# Mutating a helical minibinder against a bacterial AP2 domain protein

The target is an AP2 domain protein from Bacillota. Its site combines loops, strands and helices, with hydrophobic patches bordered by charged side chains.

Target sequence: MSNIKYYLSEDSGIALGETEDGVIFKLDANRVNEIKNVNFYYCRQGYENMYMMDSKGRVLHDYLFPHIDGFEIDHINMDTLDNRACNIRYCTHQQNQINQGLQKNNTSGVVGVSFYKPRNKFRARIKISGKDIHLGYYDTFDDAVKARNVAMKCLFGGFGQYNKIDFIPKWIENKVIEKCTPYADLAASSAFFDFWGI

The starting binder has 89 residues and three helices: MSEKYRLVLERVLEILQAHLRLAQKALRAAEAAGDKEFAEKARKQVPVLREFIEEMKEALESDFTDEEVKKWLYEFLNDFQEKMKEARQ

The predicted pose of the binder on its target:
């Protein structure tokens, strides 16, 4: 047995894996038997990259999807914990560098949260296939991050990152749900964020 | 082709099929939201995904050597990326 507890939803075809410390990741339910005996650990690499990795440094997506010479695996919604096939694409190294450069323009250090000087507030947004959903302006960095985390939950099915959020004021939750609801079915399929950008 | 490359092609096919299901869901969601620009982008991608899915199915039935399929797959993935980029515009 492994250090991961798996929860399968046959209706959605999605499986969740939960680590001992509460990190939640996604994969297609029909792939769980292939990797269920492997121990996976949350490992941060680079500035904002988080991966499920085994003790030898092999990442979960390398267990699930083959290496193809000349290409790298890219997570379309930029969530490396979402390893469903719909969120995976093969990209050249040049395309990955362009994507990373776009993220470096974010001065707040959190993707989708930036300080907006004209209002002296933090602006939260989340992108769906090149279209920004504006989550509102917030007095504090923490509230803007909470708003983005609610949007991630709303759009991506409420799995892992919800369990790591402290208190979320109800007015933030309600506001974000209203803005995300028209796109909620897209969230089950985070691959959609980058149809448009590749 | 060897079983190794057959598995590679099958995994790519699964990815393409997942993307097609996603594009169809995205189209329905964009229409429900009244987002015509987003709907049009999703609508343009469906036929590209279907075409590449059929091409992959044909390759899986082929007599490619491992060397032939490796070259074909590299070209297939590059062409797919270009056609999806064009469909986005």
């Amino acid at each position: 047995m492994s250090n991961i507890k798996y929860y399968l939803s046959e209706d959605s075809g999605i499986a969740l894996g939960e680590t001992e410390d509460g990190v939640i990741f996604k994969l297609d339910a029909n792939r769980v038997n292939e990797i269920k005996n492997v121990n996976f650990y949350y490992c941060r690499q680079g500035y904002e990259n988080m991966y499920m990795m085994d003790s030898k440094g092999r990442v979960l997506h390398d267990y699930l999807f083959p290496h193809i010479d000349g290409f790298e695996i890219d997570h379309i919604n930029m969530d490396t914990l979402d390893n469903r096939a719909c969120n995976i694409r093969y990209c050249t190294h040049q395309q990955n560098q362009i994507n990373q450069g776009l993220q470096k323009n974010n001065t707040s250090g959190v993707v989708g949260v930036s300080f907006y000087k004209p209002r002296n507030k933090f602006r939260a947004r989340i992108k769906i296939s090149g279209k920004d959903i504006h989550l509102g302006y917030y007095d504090t960095f923490d509230d803007a991050v909470k708003a983005r985390n609610v949007a991630m939950k709303c759009l991506f099915g409420g799995f892992g990152q919800y369990n790591k959020i402290d208190f979320i004021p109800k007015w933030i939750e309600n506001k974000v749900i209203e803005k995300c609801t028209p796109y909620a079915d897209l969230a089950a399929s985070s691959a959609f964020f980058d149809f448009w950008g590749i | 082709m060897s079983e190794k490359y057959r598995l590679v092609l099958e995994r790519v096919l699964e990815i393409l099929q997942a993307h097609l299901r996603l594009a169809q869901k995205a189209l329905r969601a964009a229409e429900a939201a009244g987002d015509k620009e987003f709907a049009e982008k999703a609508r343009k991608q469906v036929p590209v995904l279907r075409e590449f899915i059929e091409e992959m199915k044909e390759a899986l039935e082929s007599d490619f050597t491992d060397e032939e399929v490796k070259k074909w797959l590299y070209e297939f993935l590059n062409d797919f990326q270009e056609k999806m980029k064009e469909a986005r515009q």

All structures and binding outcomes here come from computation, not experiment. Each trial mutates the baseline, the best binder so far, and is compared with it.

## Trial 1: E to R at position 14, A to G at position 26

In the binder's first helix, E14 grazes target R31 and A85, and A26 brushes target L186. For this binder, the pair severely hinders predicted binding. No reliable bound arrangement emerges, and the baseline stays. The new arginine may repel target R31, while glycine may loosen the helix.

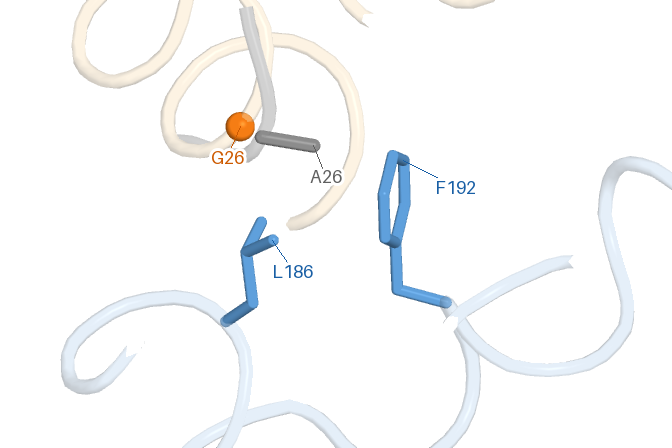
A to G at position 26 near target L186 and F192, with the old side chain gray, the new orange and target residues blue. The close-ups each come from a single predicted structure, whose polar contacts are dashed; only those that persist from model to model count as bonds in the text.

## Trial 2: R to Y at position 11, L to I at 22, A to F at 23

Binder R11 lies against target R31 and P66 and forms a salt bridge with E34. Binder L22 meets target S189 and F192, while A23 has no steady partner. The mutations greatly compromise predicted affinity, leaving the placement uncertain and the baseline unchanged. Tyrosine may fit poorly where flexible arginine lay, though either companion could contribute.

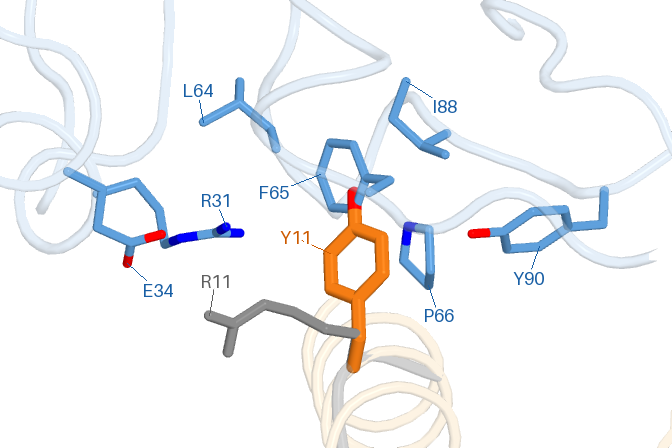
R to Y at position 11, with target R31, E34 and P66.

## Trial 3: F to Y at position 38, A to P at 42, L to N at 49

In the binder's second helix, F38 rests on target S129 and L186, while A42 and L49 make no lasting contact. With these mutations, predicted affinity falls sharply. The model settles on no dependable complex, so they are dropped. Proline interrupts helical hydrogen bonding and may distort this helix.

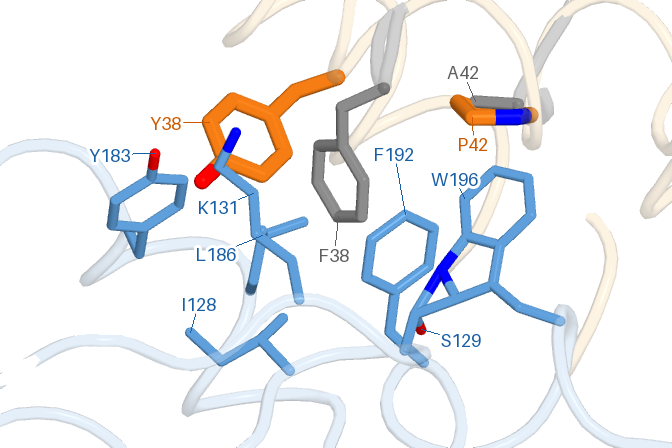
F to Y at position 38 and A to P at 42, with target S129 and L186.

## Trial 4: A to I at position 18, H to Q at 19, L to I at 49

Binder A18 nestles against target A85 and C86. Binder H19 touches target C86 and hydrogen-bonds to the I88 backbone, while L49 has no partner. This form is predicted to grip the target far less tightly. Its docking is uncertain, and it is discarded. Isoleucine may crowd alanine's space, and glutamine may not reproduce histidine's bonding geometry.

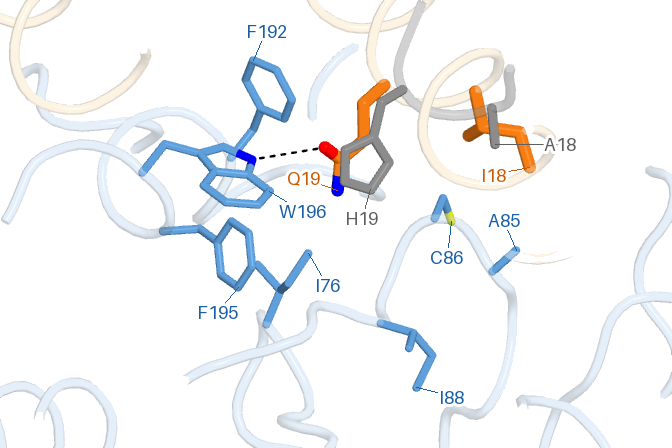
A to I at position 18 and H to Q at 19, with target A85, C86 and I88.

## Trial 5: L to V at position 22, F to W at 38, Q to N at 81

Binder L22 meets target S189 and F192, and binder F38 meets target S129 and L186. In the binder's third helix, Q81 hydrogen-bonds to the target Y90 backbone. Once these mutations are introduced, the modelled interaction strengthens, and all three enter the baseline.

Binder V22 now touches target C86 and F192, and W38 keeps the phenylalanine's partners. Binder N81 retains the hydrogen bond and, along with binder F80, reaches target W196. Shorter side chains at 22 and 81 may seat the helices more snugly, but no mutation is tested alone.

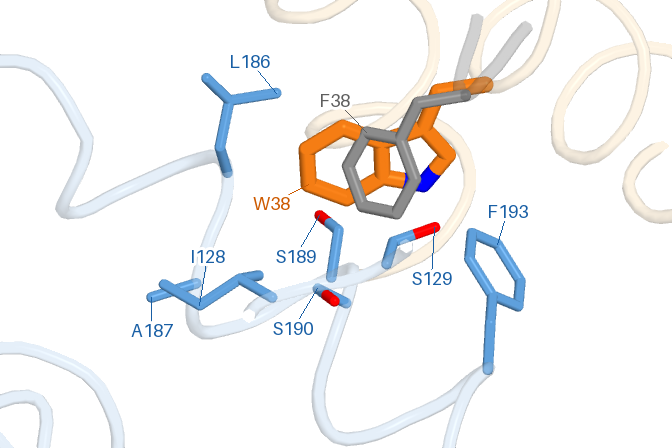
F to W at position 38, with target I128, S129 and L186.

## Trial 6: R to Q at position 11, V to A at 12

Binder R11 spans target R31, E34 and P66, and binder V12 skims target I68 and Y90. The pair greatly hinders predicted binding. No trustworthy placement results, and the baseline holds. Both replacements are smaller and may leave this patch poorly covered.

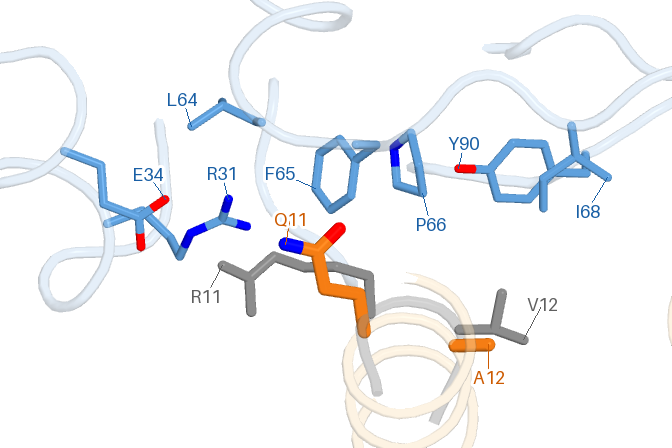
R to Q at position 11 and V to A at 12, with target E34, P66 and I68.

## Trial 7: R to V at position 11, K to E at 25, L to V at 49

Binder R11 again starts against target R31, E34 and P66. Binder K25 glances off target S189, and binder L49 has no partner. These mutations badly compromise predicted affinity. The complex is ill defined, and they are set aside. Valine lacks arginine's reach and charge, a possible cause alongside the charge reversal at 25.

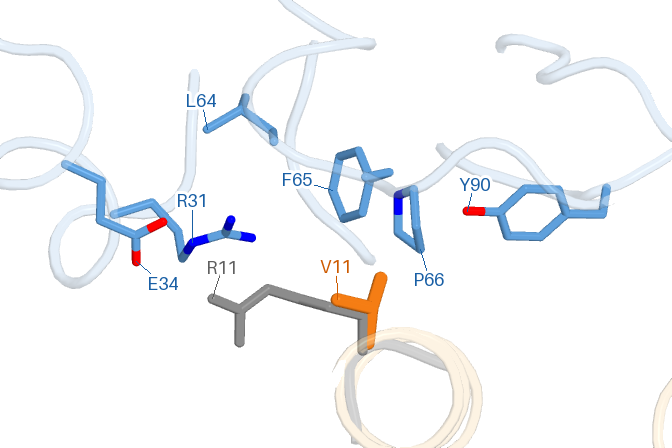
R to V at position 11, with target R31, E34 and P66.

## Trial 8: R to P at position 11, Q to E at 45, R to Y at 88

Besides binder R11's contacts with target R31, E34 and P66, binder Q45 brushes target F192 and binder R88 leans on target W196. With these mutations, predicted affinity falls, so the baseline stays. Binder P11 keeps only target P66, E45 loses its contact, and Y88 still meets target W196. Losing arginine may matter, though the contacts do not explain why this variant suffers less than earlier ones at position 11.

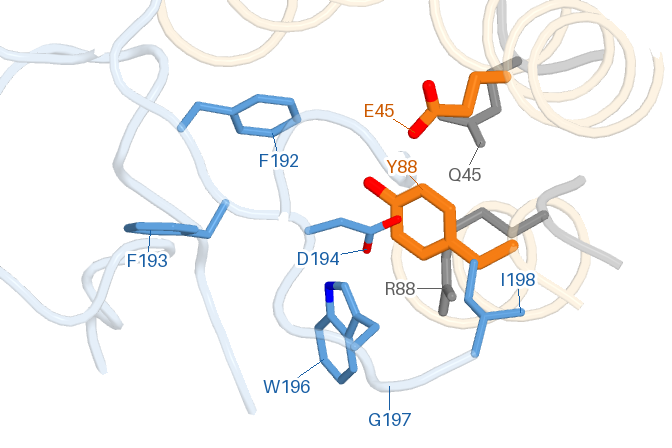
R to Y at position 88 and Q to E at 45, with target F192 and W196.

## Trial 9: R to S at position 11, A to F at 23, W to M at 38

Binder R11 and W38 occupy separate target patches, around P66 and L186 respectively, while binder A23 has no partner. This form is predicted to grip far less tightly and is dropped. It docks differently: binder S11 hydrogen-bonds to the target Y90 backbone, F23 meets target D185 and A188, and M38 meets target P182. These new contacts apparently cannot replace the original fit.

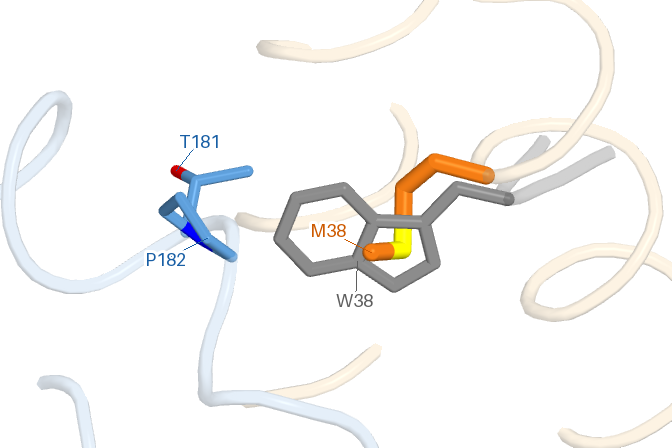
W to M at position 38, with target T181 and P182.

## Trial 10: L to I at position 49, R to L at 88

Binder L49 has no steady contact, and binder R88 rests on target W196. Once the pair is introduced, the modelled interaction persists essentially unaltered, and the baseline stays. Binder I49 remains unengaged, L88 only grazes target D194 and G197, and L77 gains target Y90. Since I49 is tolerated here, trial 4's loss probably arose at 18 or 19.

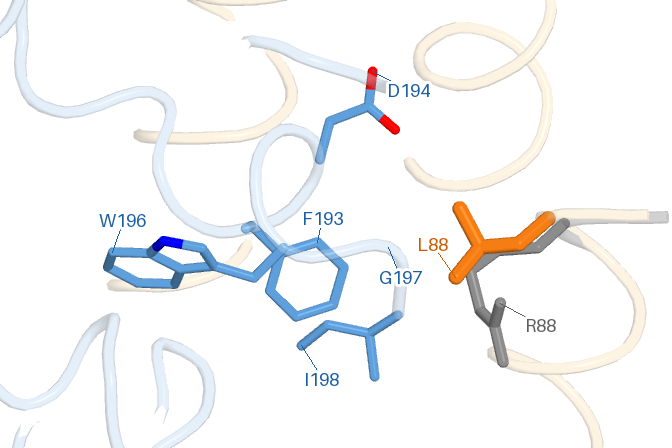
R to L at position 88, with target D194, W196 and G197.

## Trial 11: W to F at position 38, Y to F at 74

Binder W38 covers target S129 and L186, and binder Y74 lies against target F71. The pair is predicted to be roughly binding-neutral and is not adopted. Binder F38 just brushes target S129, F74 keeps target F71, and L77 gains target Y90. The hydroxyl at 74 seems dispensable, and tryptophan alone is unlikely to explain trial 5.

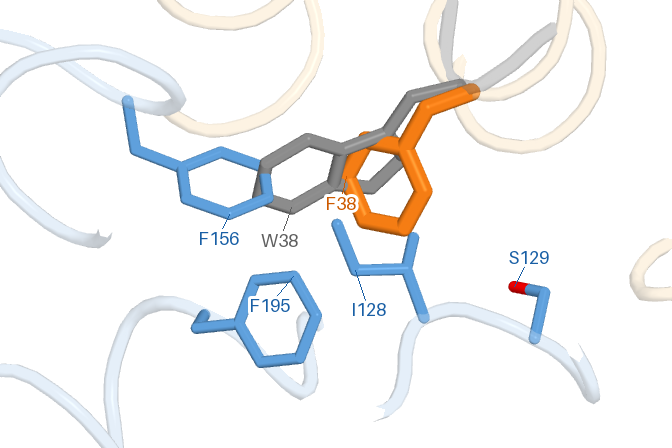
W to F at position 38, with target I128 and S129.

## Trial 12: I to M at position 15, H to V at 19, F to Y at 80

Binder I15 sits among target F65, I88 and Y90. Binder H19 touches target C86 and bonds to the I88 backbone, and binder F80 meets target W196. The mutations severely compromise predicted affinity. No credible complex forms, and the baseline holds. Valine cannot make histidine's hydrogen bond, and methionine may fit the hydrophobic patch less well.

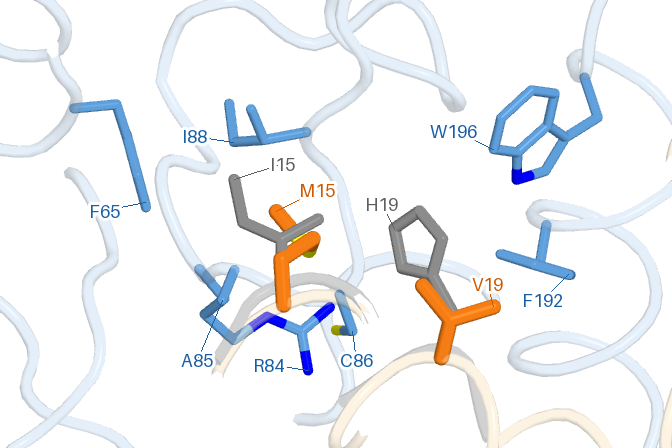
I to M at position 15 and H to V at 19, with target F65, C86 and I88.

## Trial 13: K to I at position 41, F to Y at 80

Binder K41 has no lasting target contact, while binder F80 touches target W196. With this pair, predicted affinity rises, and both join the baseline. Neither new residue steadily touches the target. Binder L77 gains target Y90, but it also did so in neutral trials, so the contacts leave the gain unexplained. The result suggests that trial 12's loss came from 15 or 19.

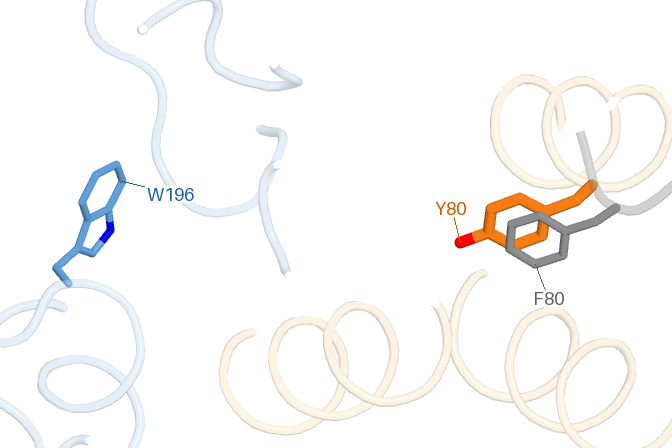
F to Y at position 80, with target W196.

## Trial 14: A to S at position 26, R to D at 88

Binder A26 now grazes target S129, and binder R88 has no steady partner. This form is predicted to grip about as tightly, so the baseline stays. The binder shifts: S26 skims target S129 and L186, D88 skims target G130, I15 gains target Y90, and W38 loses target S129. The tolerated charge reversal suggests that position 88 is peripheral.

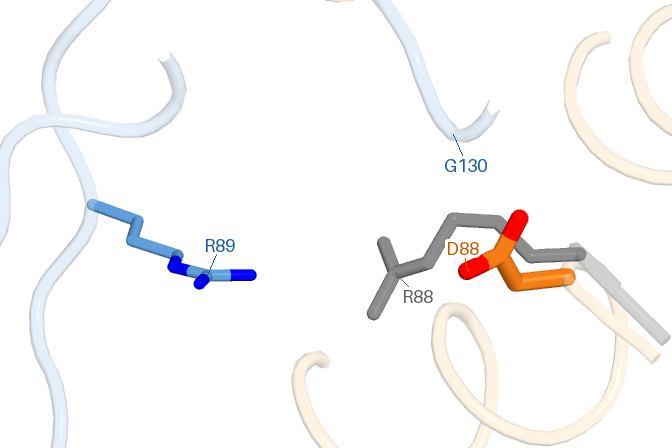
R to D at position 88, with target R89 and G130.

## Trial 15: E to A at position 61, E to D at 68, Y to A at 74

Binder E61 and E68 make no steady contact, while binder Y74 lies against target F71. Once these mutations are introduced, the modelled interaction weakens, and they are dropped. Binder A74 hardly reaches target F71, and binder R11, V22 and K70 lose packing against target F65, C86 and D69, respectively. Binder R11 regains its salt bridge to target E34, and I15 gains target Y90. The missing aromatic ring is the likeliest cause.

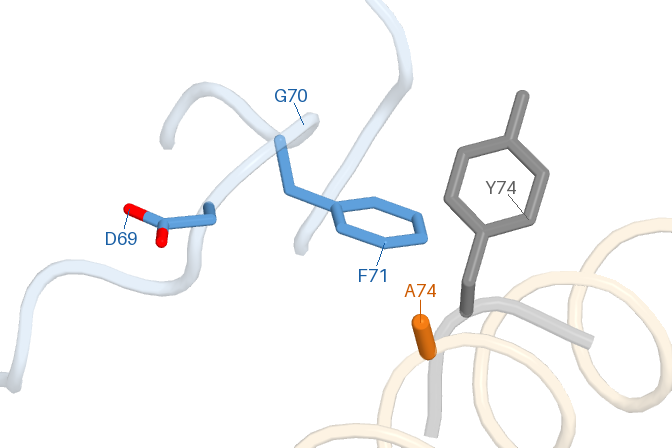
Y to A at position 74, with target D69, G70 and F71.

## Trial 16: V to I at position 8, E to D at 68, F to V at 76

Binder V8 touches target P66 and I68, while binder E68 and F76 have no steady partners. The mutations are predicted to be about binding-neutral, and the baseline stays. Binder I8 keeps both contacts, D68 and V76 stay unengaged, and target Y90 trades binder L77 for I15. Tolerance of D68 further implicates position 74 in trial 15.

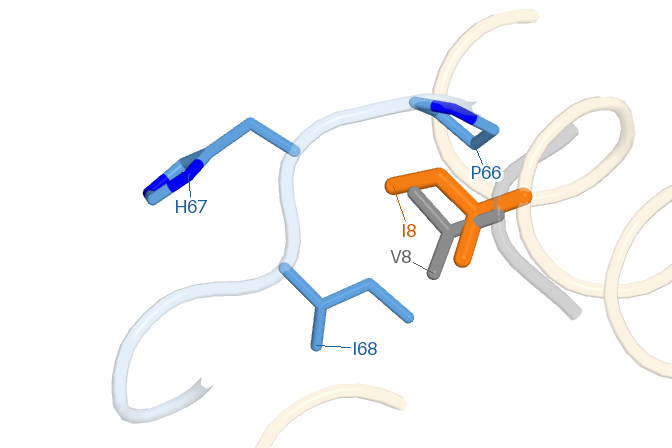
V to I at position 8, with target P66, H67 and I68.

## What the predictions favor

The best design comes from trial 13 and carries V22, W38, I41, Y80 and N81. It is predicted to bind far better than the start, with a confidently modelled interface.

Final sequence: MSEKYRLVLERVLEILQAHLRVAQKALRAAEAAGDKEWAEIARKQVPVLREFIEEMKEALESDFTDEEVKKWLYEFLNDYNEKMKEARQ

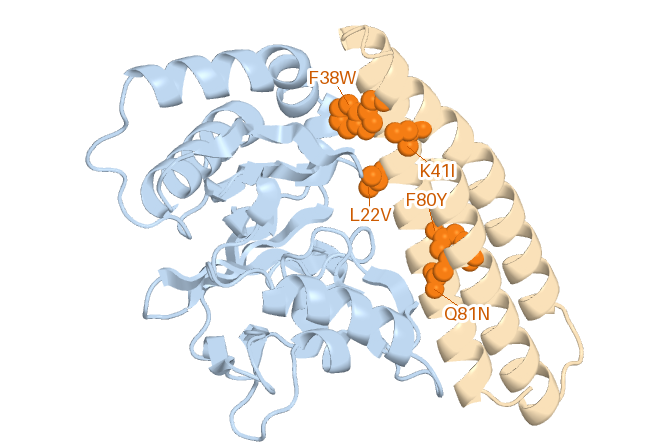
The final complex, with the target pale blue, the binder pale orange and side chains that differ from the start as orange spheres.

The predictions favor hydrophobic coverage of the target's F65 to F71 stretch: valine or isoleucine at binder position 8, isoleucine at 15, leucines at 73 and 77, and an aromatic ring at 74. Small binder residues A18 and V22 fit against target C86, while binder H19 and N81 hydrogen-bond to the backbone of target I88 and Y90.

Every variant lacking binder R11 fares worse, though always with other mutations present. Its long side chain may matter more than its salt bridge, which the final model lacks.

At binder position 38, tryptophan or phenylalanine serves. In the final model, W38 contacts target I128, S129, K131, Y183 and L186. At the edges, binder D35 and E37 pair with target K131, and binder K70 with target D69, while binder position 88 tolerates varied chemistry.

With the caution that mutations came in groups, the predictions argue against replacing binder R11 or H19, removing the ring at 74, or putting proline or glycine inside the contacting helices.